Target: VapC45 PIN like domain-containing protein.

Target sequence: MSTPRFDTSTTASPDHVPAAPQSSRWFVDENSLGVAKALAYVRGDITWPGAPDGPVPAGAADTAWLPIVGRAGLVVLTRDKRIRSRPLERQTLLDHGVRACFLTSGGSLDLFSQLRLWLRYWDDIESLVIEQPAPWLASVTRTGVRVFDTCGTDRQPS

Starting minibinder sequence: SRERQLRIMREYLKQLLRQVDAQIREAERDGDRERLARLRRFRRQAIDFDNELAEEIRALEAAQ

A model of the two together, with the target as the first chain:
């Protein structure tokens, strides 16, 4: 069964063929595909690696998809602590101007518990997207959303 | 608005629960007891969350 597309408008005039990518705003990484698909039942602005018509192929390495999502201005939703904690990968994320939220409530959350946290704090995340200029890194926990890095100016010693 | 976002989440949970119920029927047909238990737990969690959203909406409406 095909997945319906319900994006109501990219503002096209009636005879205009939109050249823009899908109206996606959120990129869910490959470690959270169940969350991506669950969110997509309600929202038309979710993409993930291998999504139909999406800019990131399935299986793409971090070094391949970070430039893609940075250029597209997508906000990253992930559980992958390696990007947050590894200086080189963190610096690469910040250098591409990426905004990212890391779900950090422990490694054993089942799918619904992960989904609940994203939904519960979604409004706070949207406010952060509006109010905080890129780049930033934020954690999402059972107690809320907290920005923990905002700029690439704090570079590693060479 | 906050109330609108809550109502959208409830509609999402309704659609999610329809999918979960279909998967429960499959697990029952297959005799897959472990999958059935996980699906029933997931279903209960979704219902509980929907009840919380209903209460939050009620509180917002009462504050108007």
């Amino acid at each position: 069964m095909s997945t319906p597309r319900f994006d109501t408008s990219t503002t096209a005039s009636p005879d205009h063929v939109p050249a823009a990518p899908q109206s996606s705003r959120w990129f869910v990484d490959e470690n959270s595909l169940g969350v991506a698909k669950a969110l997509a039942y309600v929202r038309g602005d979710i993409t993930w690696p291998g999504a139909p018509d999406g800019p990131v192929p399935a299986g793409a390495a971090d070094t391949a998809w970070l430039p893609i999502v940075g250029r597209a201005g997508l906000v990253v939703l992930t559980r992958d602590k390696r990007i947050r904690s590894r200086p080189l990968e963190r610096q690469t994320l910040l250098d591409h101007g990426v905004r990212a939220c890391f779900l950090t409530s422990g490694g054993s959350l089942d799918l619904f518990s992960q989904l609940r946290l994203w939904l519960r704090y979604w409004d706070d995340i949207e406010s952060l997207v509006i109010e905080q200029p890129a780049p930033w890194l934020a954690s999402v926990t059972r107690t809320g959303v907290r920005v923990f890095d905002t700029c690439g100016t704090d570079r590693q010693p060479s | 608005s906050r109330e609108r976002q809550l109502r959208i989440m409830r509609e999402y949970l309704k659609q999610l629960l329809r999918q979960v119920d279909a998967q429960i029927r499959e697990a029952e047909r297959d005799g897959d007891r472990e999958r059935l238990a996980r699906l029933r737990r997931f279903r209960r969690q979704a219902i509980d969350f929907d009840n919380e959203l209903a209460e939050e909406i009620r509180a917002l409406e009462a504050a108007q």

All structures and binding effects described here are predicted by computation, not measured at the bench.

The first design makes two mutations in the starting binder, L13M and F49W. L13 only grazes target F112, while F49 rests against target F112, R116 and L119. With both in place, the binder is predicted to fall far short of the starting design, which remains the current lead. No reliable bound structure emerges. Tryptophan may be too bulky here, but either mutation could be responsible.

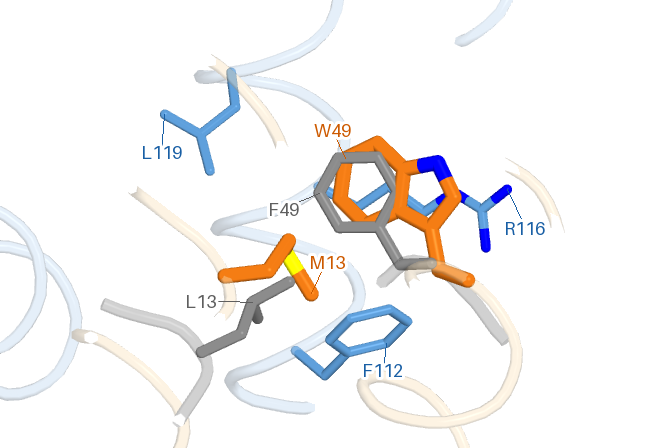
F49W and L13M beside target F112, R116 and L119, with old side chains gray, new ones orange and target residues blue. Throughout, dashed lines are the polar contacts of just the one model drawn; some don't hold up in repeat predictions, and the text doesn't count them.

Q45M replaces a glutamine on the binder's second helix that lies against target F112. The computed verdict is strongly detrimental, and the mutation is dropped. The binder has no dependable placement. Methionine would seem to suit an aromatic neighbor, so the F112 contact does not explain the loss.

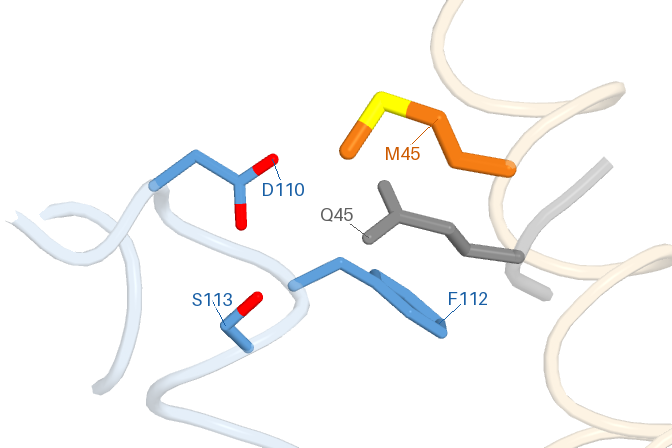
Q45M with target D110, F112 and S113.

Q5S and R38D come together. Q5, on the first helix, brushes target D123, and R38, on the second, has no lasting contact. The pair produces tighter predicted binding and becomes the current lead. The binder shifts, and its S5 hydrogen-bonds to target D123, while D38 stays unengaged. That bond is a plausible cause, though the charge reversal may also contribute.

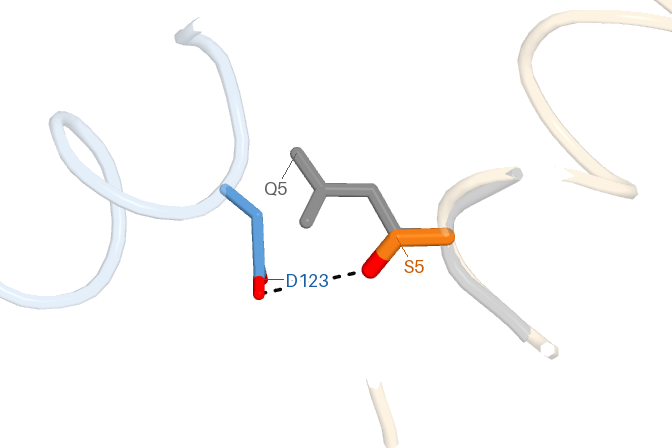
Q5S near target D123, with the old binder laid onto the new pose.

R35Q changes a second-helix arginine that has no stable partner on the target. The modelled result is a large improvement, making this the current lead. Q35 sits against target P4 and R5 and hydrogen-bonds to the R5 backbone. Binder Y12 moves its hydrogen bond from the backbone of target A38 to target R43, and binder Q23 meets target F6. A neutral amide probably suits this loop because it can bond to the backbone without bringing positive charge near target R5.

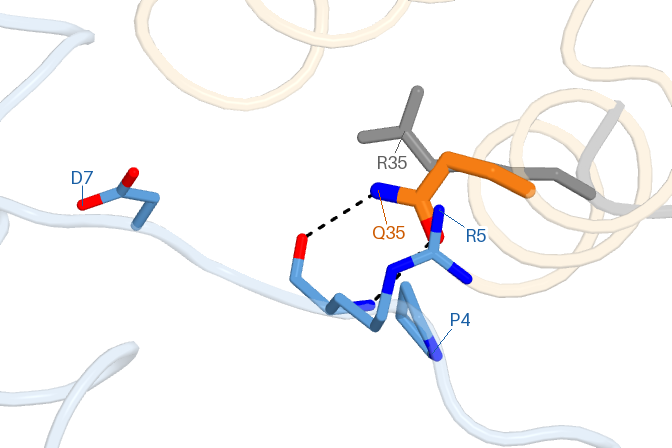
R35Q with target P4, R5 and D7.

Q23W and Q35W put a tryptophan on each helix. Q23 touches target F6 and hydrogen-bonds to target Y41, while Q35 holds target P4 and R5. Benchmarked against the current lead, the design ranks far lower for predicted binding and is set aside. It yields no convincing complex, perhaps because large rings replace two amides that made specific hydrogen bonds.

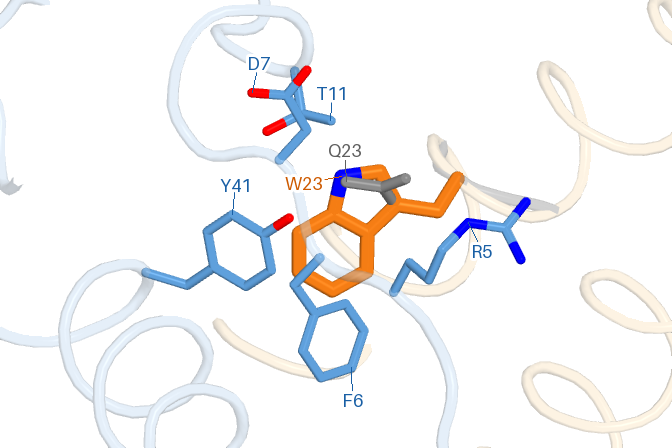
Q23W laid onto the earlier design's pose, near target R5, F6 and Y41.

Q35K and L53Q both alter the second helix, where Q35 bonds to the backbone of target R5 and L53 skims target R120. With these in place, the binder is expected to badly underperform the current lead, so neither is kept. The pose changes, neither new residue holds a contact, and the hydrogen bonds from binder Y12 to target R43 and binder Q23 to target Y41 disappear. Lysine, like the original arginine, may be unwelcome beside target R5, although L53Q could share the blame.

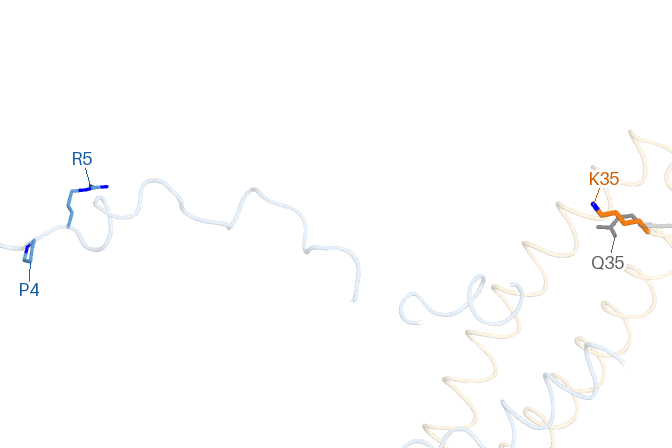
Q35K with target P4 and R5.

R2I removes a first-helix positive charge close to target R120, and L39A shortens a second-helix leucine resting on target P4. The predicted effect is very harmful, and the current lead stands. Neither replacement engages the target. The binder repositions, with its I8 reaching target Y41 and V42, its M9 trading target L119 for A38, and its S5 losing target D123. Alanine may be too small to hold the target loop, outweighing any relief of charge repulsion.

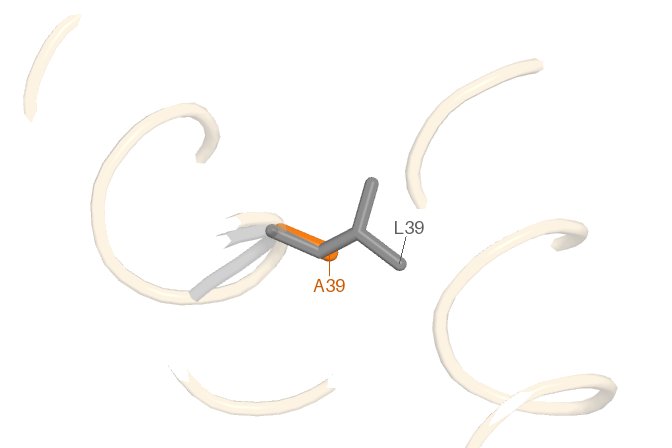
L39A with the old binder laid onto the new pose and no target residue close enough to draw.

Q19S shortens a first-helix residue touching target Y41, and F42L replaces a second-helix ring nestled among target P4, F6, L111 and F112. What they produce is essentially unaltered predicted binding, and they are not carried forward. In a shifted pose, S19 bonds to the backbone of target Y41, and L42 contacts target Y41 and F112. Binder M9 moves to target F112 and L115, while hydrogen bonds to target D123 and R43 are lost. Gains and losses seem to cancel.

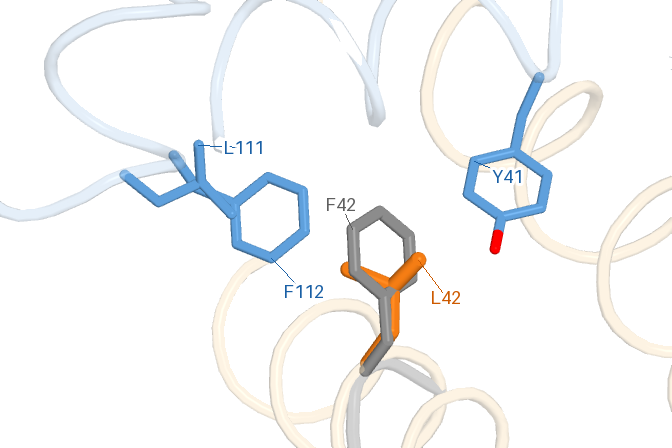
F42L near target Y41, L111 and F112, with the old binder laid onto the new pose.

Y12A is paired with E52D. Y12, on the first helix, spans target V42, R43 and L119 and hydrogen-bonds to R43, while second-helix E52 forms a salt bridge with target R116. The prediction is a steep regression from the current lead, which stays. No trustworthy pose is found. Losing a ring that bridges separate stretches of the target is a likely cause, but this design does not isolate it.

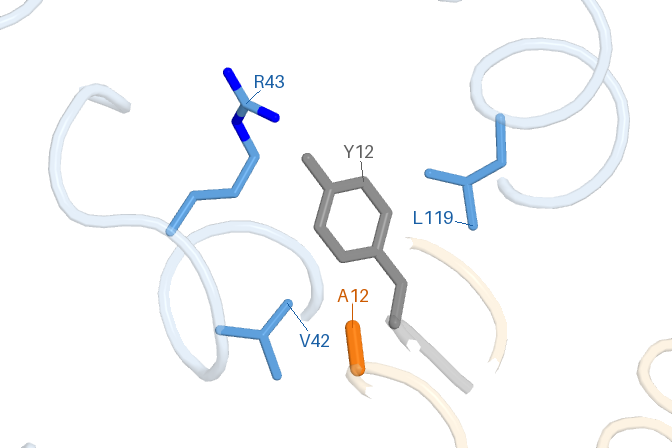
Y12A with target V42, R43 and L119.

M9K and L39N make two hydrophobic residues polar: M9, on the first helix against target L119, and L39, against target P4. Compared with the current lead, this design ranks higher for computed binding and takes its place. K9 lies along target L119 and W122 and forms a salt bridge with target D123, while N39 keeps the P4 contact. Binder L16 gains target F6 and V42, and binder Q19 bonds to the backbone of target R5, though binder Q23 and D32 give up some contacts. Lysine plausibly helps by combining a methionine-like stalk with a charged tip, but its share of the gain is unknown.

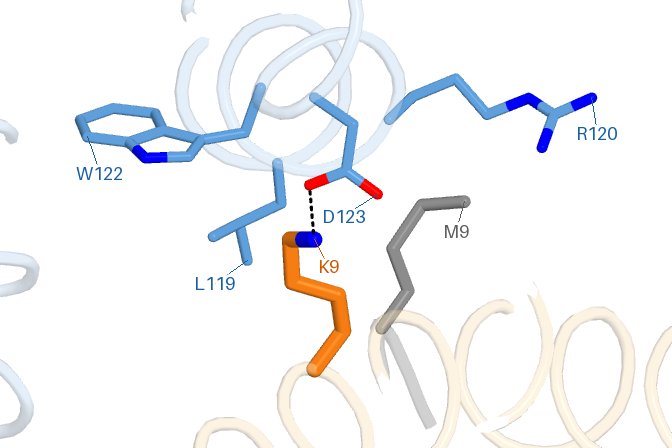
M9K with target L119, R120, W122 and D123.

L16A is combined with E52D. L16 sits on the first helix among target F6, A38, Y41 and V42, and E52 pairs with target R116. With both mutations, the binder is predicted to trail the current lead by a wide margin, and they are discarded. It finds no well-defined position, possibly because alanine leaves a gap in that hydrophobic cluster.

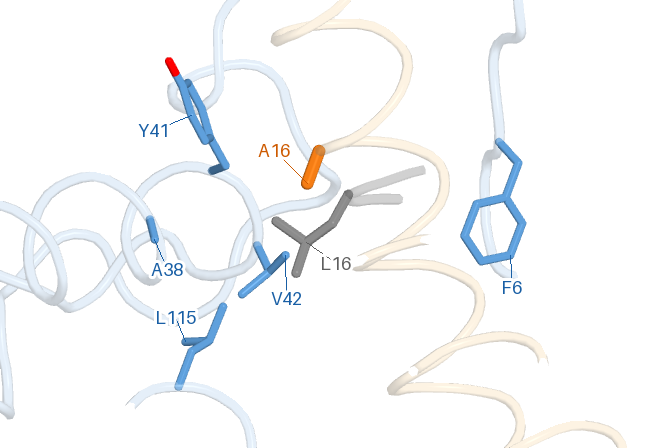
L16A with target F6, A38, Y41, V42 and L115.

F42Y adds a hydroxyl to the binder ring surrounded by target P4, F6, L111, F112 and L115. The modelled verdict is severely detrimental, so F42 stays. No credible complex is obtained. This nonpolar pocket probably lacks the room or the hydrogen-bond partner that a buried hydroxyl needs.

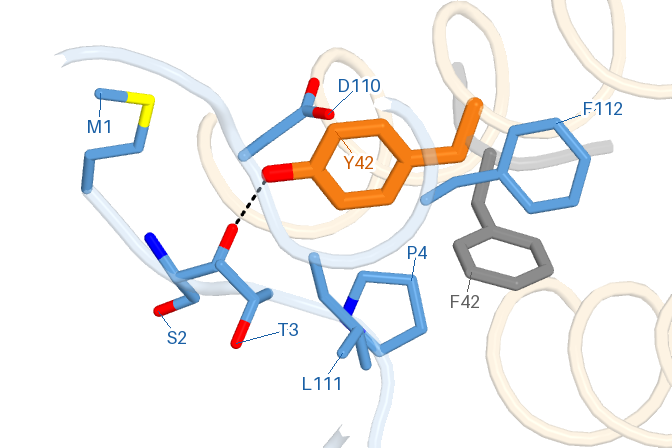
F42Y with nearby target residues including P4, D110, L111 and F112.

R18Q and E34Q neutralize two charges. First-helix R18 forms a salt bridge with target D15, and second-helix E34 just reaches target M1 and S2. The pair produces about the same predicted affinity and is not adopted. Q18 only brushes target S13 and D15, Q34 rests on target M1, and binder Q35 loses some loop contacts. The salt bridge appears dispensable.

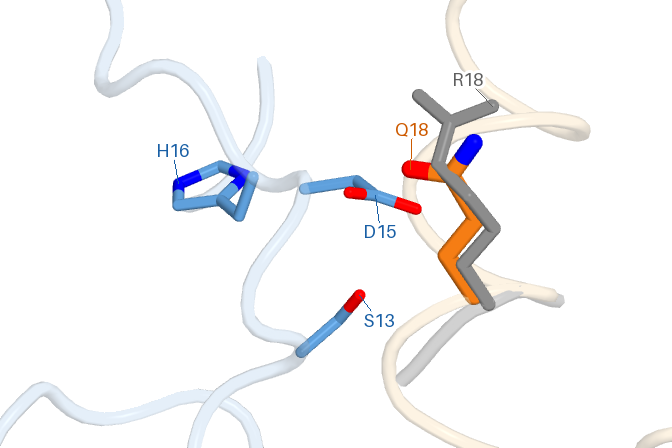
R18Q with target S13, D15 and H16.

Y12R and E52M replace the tyrosine spanning target V42, R43 and L119 and the glutamate paired with target R116. The computed outcome is a major step back, leaving the current lead in place. The binder cannot be placed with confidence. Arginine might repel target R43, and methionine cannot form the salt bridge, so either could matter.

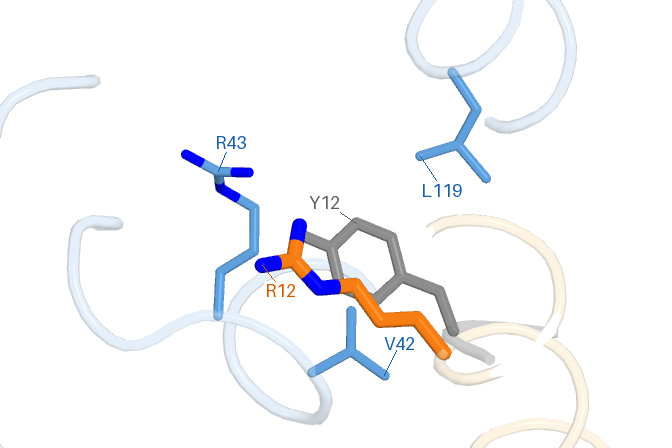
Y12R laid onto the earlier design's pose, near target V42, R43 and L119.

E34R reverses the charge of the residue that skims target M1 and S2. Set against the current lead, it ranks about equally for predicted binding and is not retained. R34 finds no steady partner, and binder Q19 and Q35 shed some loop contacts. Position 34 seems too peripheral for its charge to matter.

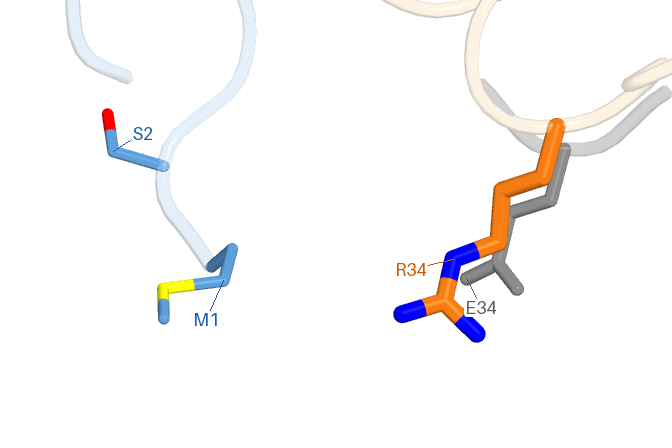
E34R with target M1 and S2.

Q35E and Q45F change two second-helix glutamines. Q35 now hydrogen-bonds to target S2 and the backbone of target T3, while Q45 bonds to target D110 and leans on target F112. With these in place, the binder is expected to do far worse than the current lead, and both are dropped. No reliable pose remains. Together with Q45M, this suggests that position 45 needs its polar amide, although the new charge at 35 may also hurt.

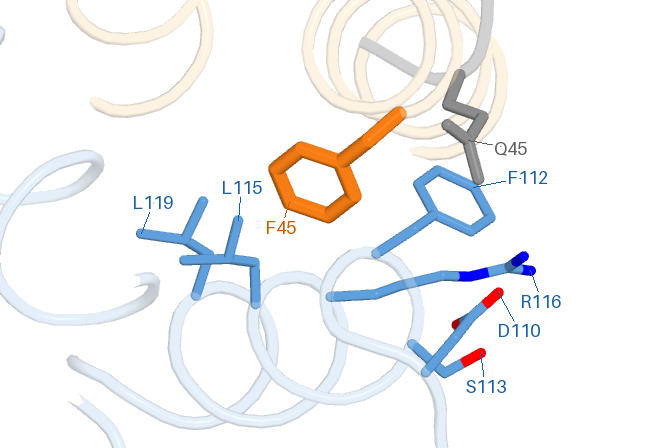
Q45F with nearby target residues including D110, F112 and R116.

R41K and E52D conserve charge on the second helix, where R41 lightly touches target D110 and E52 pairs with target R116. The predicted effect is inconsequential, and the current lead is unchanged. K41 forms a salt bridge with target D110, and D52 preserves the one with target R116. Aspartate thus looks tolerable, pointing to Y12A and L16A as the likelier causes of the earlier losses that included E52D.

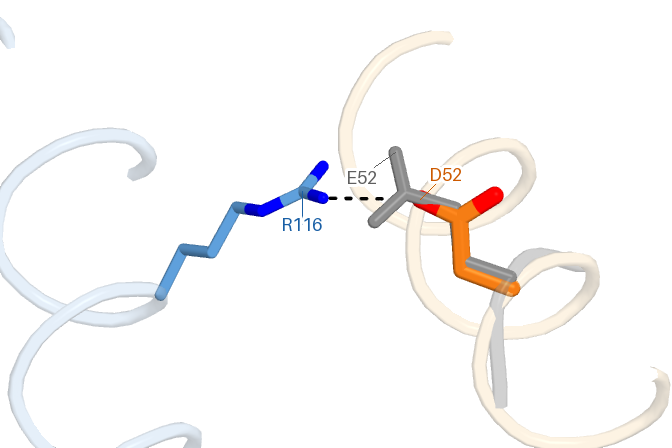
E52D with target R116.

R18N and E56W replace two salt-bridging residues: R18 pairs with target D15, and second-helix E56 with target R120. They produce roughly unchanged computed binding and are not kept. N18 grazes target S13 and D15, and W56 lies against target R120. Binder R2 gains salt bridges to target D123 and D124, which may offset the lost pairs and some loop contacts given up by binder Q19 and Q35.

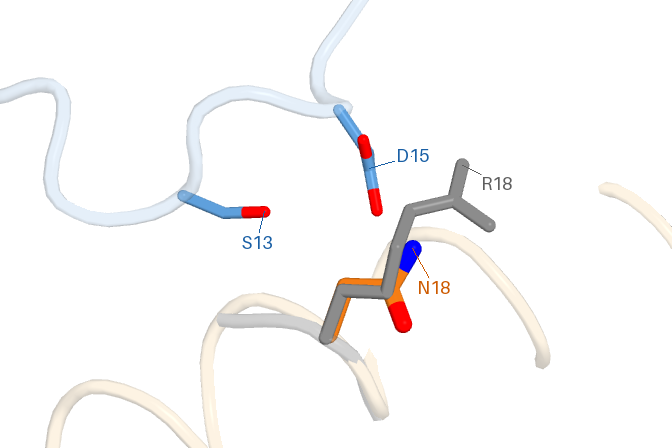
R18N with target S13 and D15.

The best design overall carries Q5S, M9K, R35Q, R38D and L39N. It is predicted to bind far better than the starting design, and its interface is modelled with confidence.

Final sequence: SRERSLRIKREYLKQLLRQVDAQIREAERDGDREQLADNRRFRRQAIDFDNELAEEIRALEAAQ

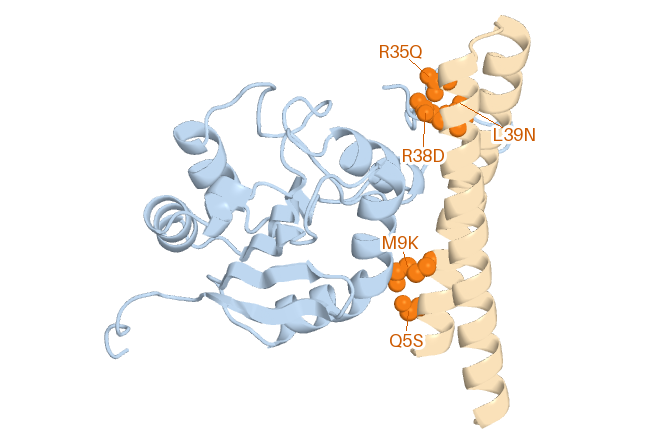
The whole final complex, with the target pale blue, the binder pale orange and side chains that differ from the start as orange spheres.

The predictions favor a binder with a hydrophobic center shared between its helices. Position 12 suits a tyrosine spanning target V42, R43 and L119, and position 16 a leucine among target F6, A38, Y41 and V42. Position 42 wants a nonpolar side chain near target F112, either phenylalanine or, at least alongside Q19S, leucine. Phenylalanine at 49 covers target F112, R116 and L119.

Around that center, they favor serine at 5 and lysine at 9 facing target D123, glutamines at 19, 23 and 35 bonding to the target's N-terminal loop, glutamine at 45 beside target D110, and an acidic residue at 52 for target R116. Binder positions 18, 34, 41 and 56 tolerate the changes tried. The clearest things to avoid are tyrosine at 42 and methionine at 45. Paired mutations also argue, less directly, against alanine at 12, 16 or 39, arginine at 12, charge at 35, and larger rings at 23, 35, 45 or 49.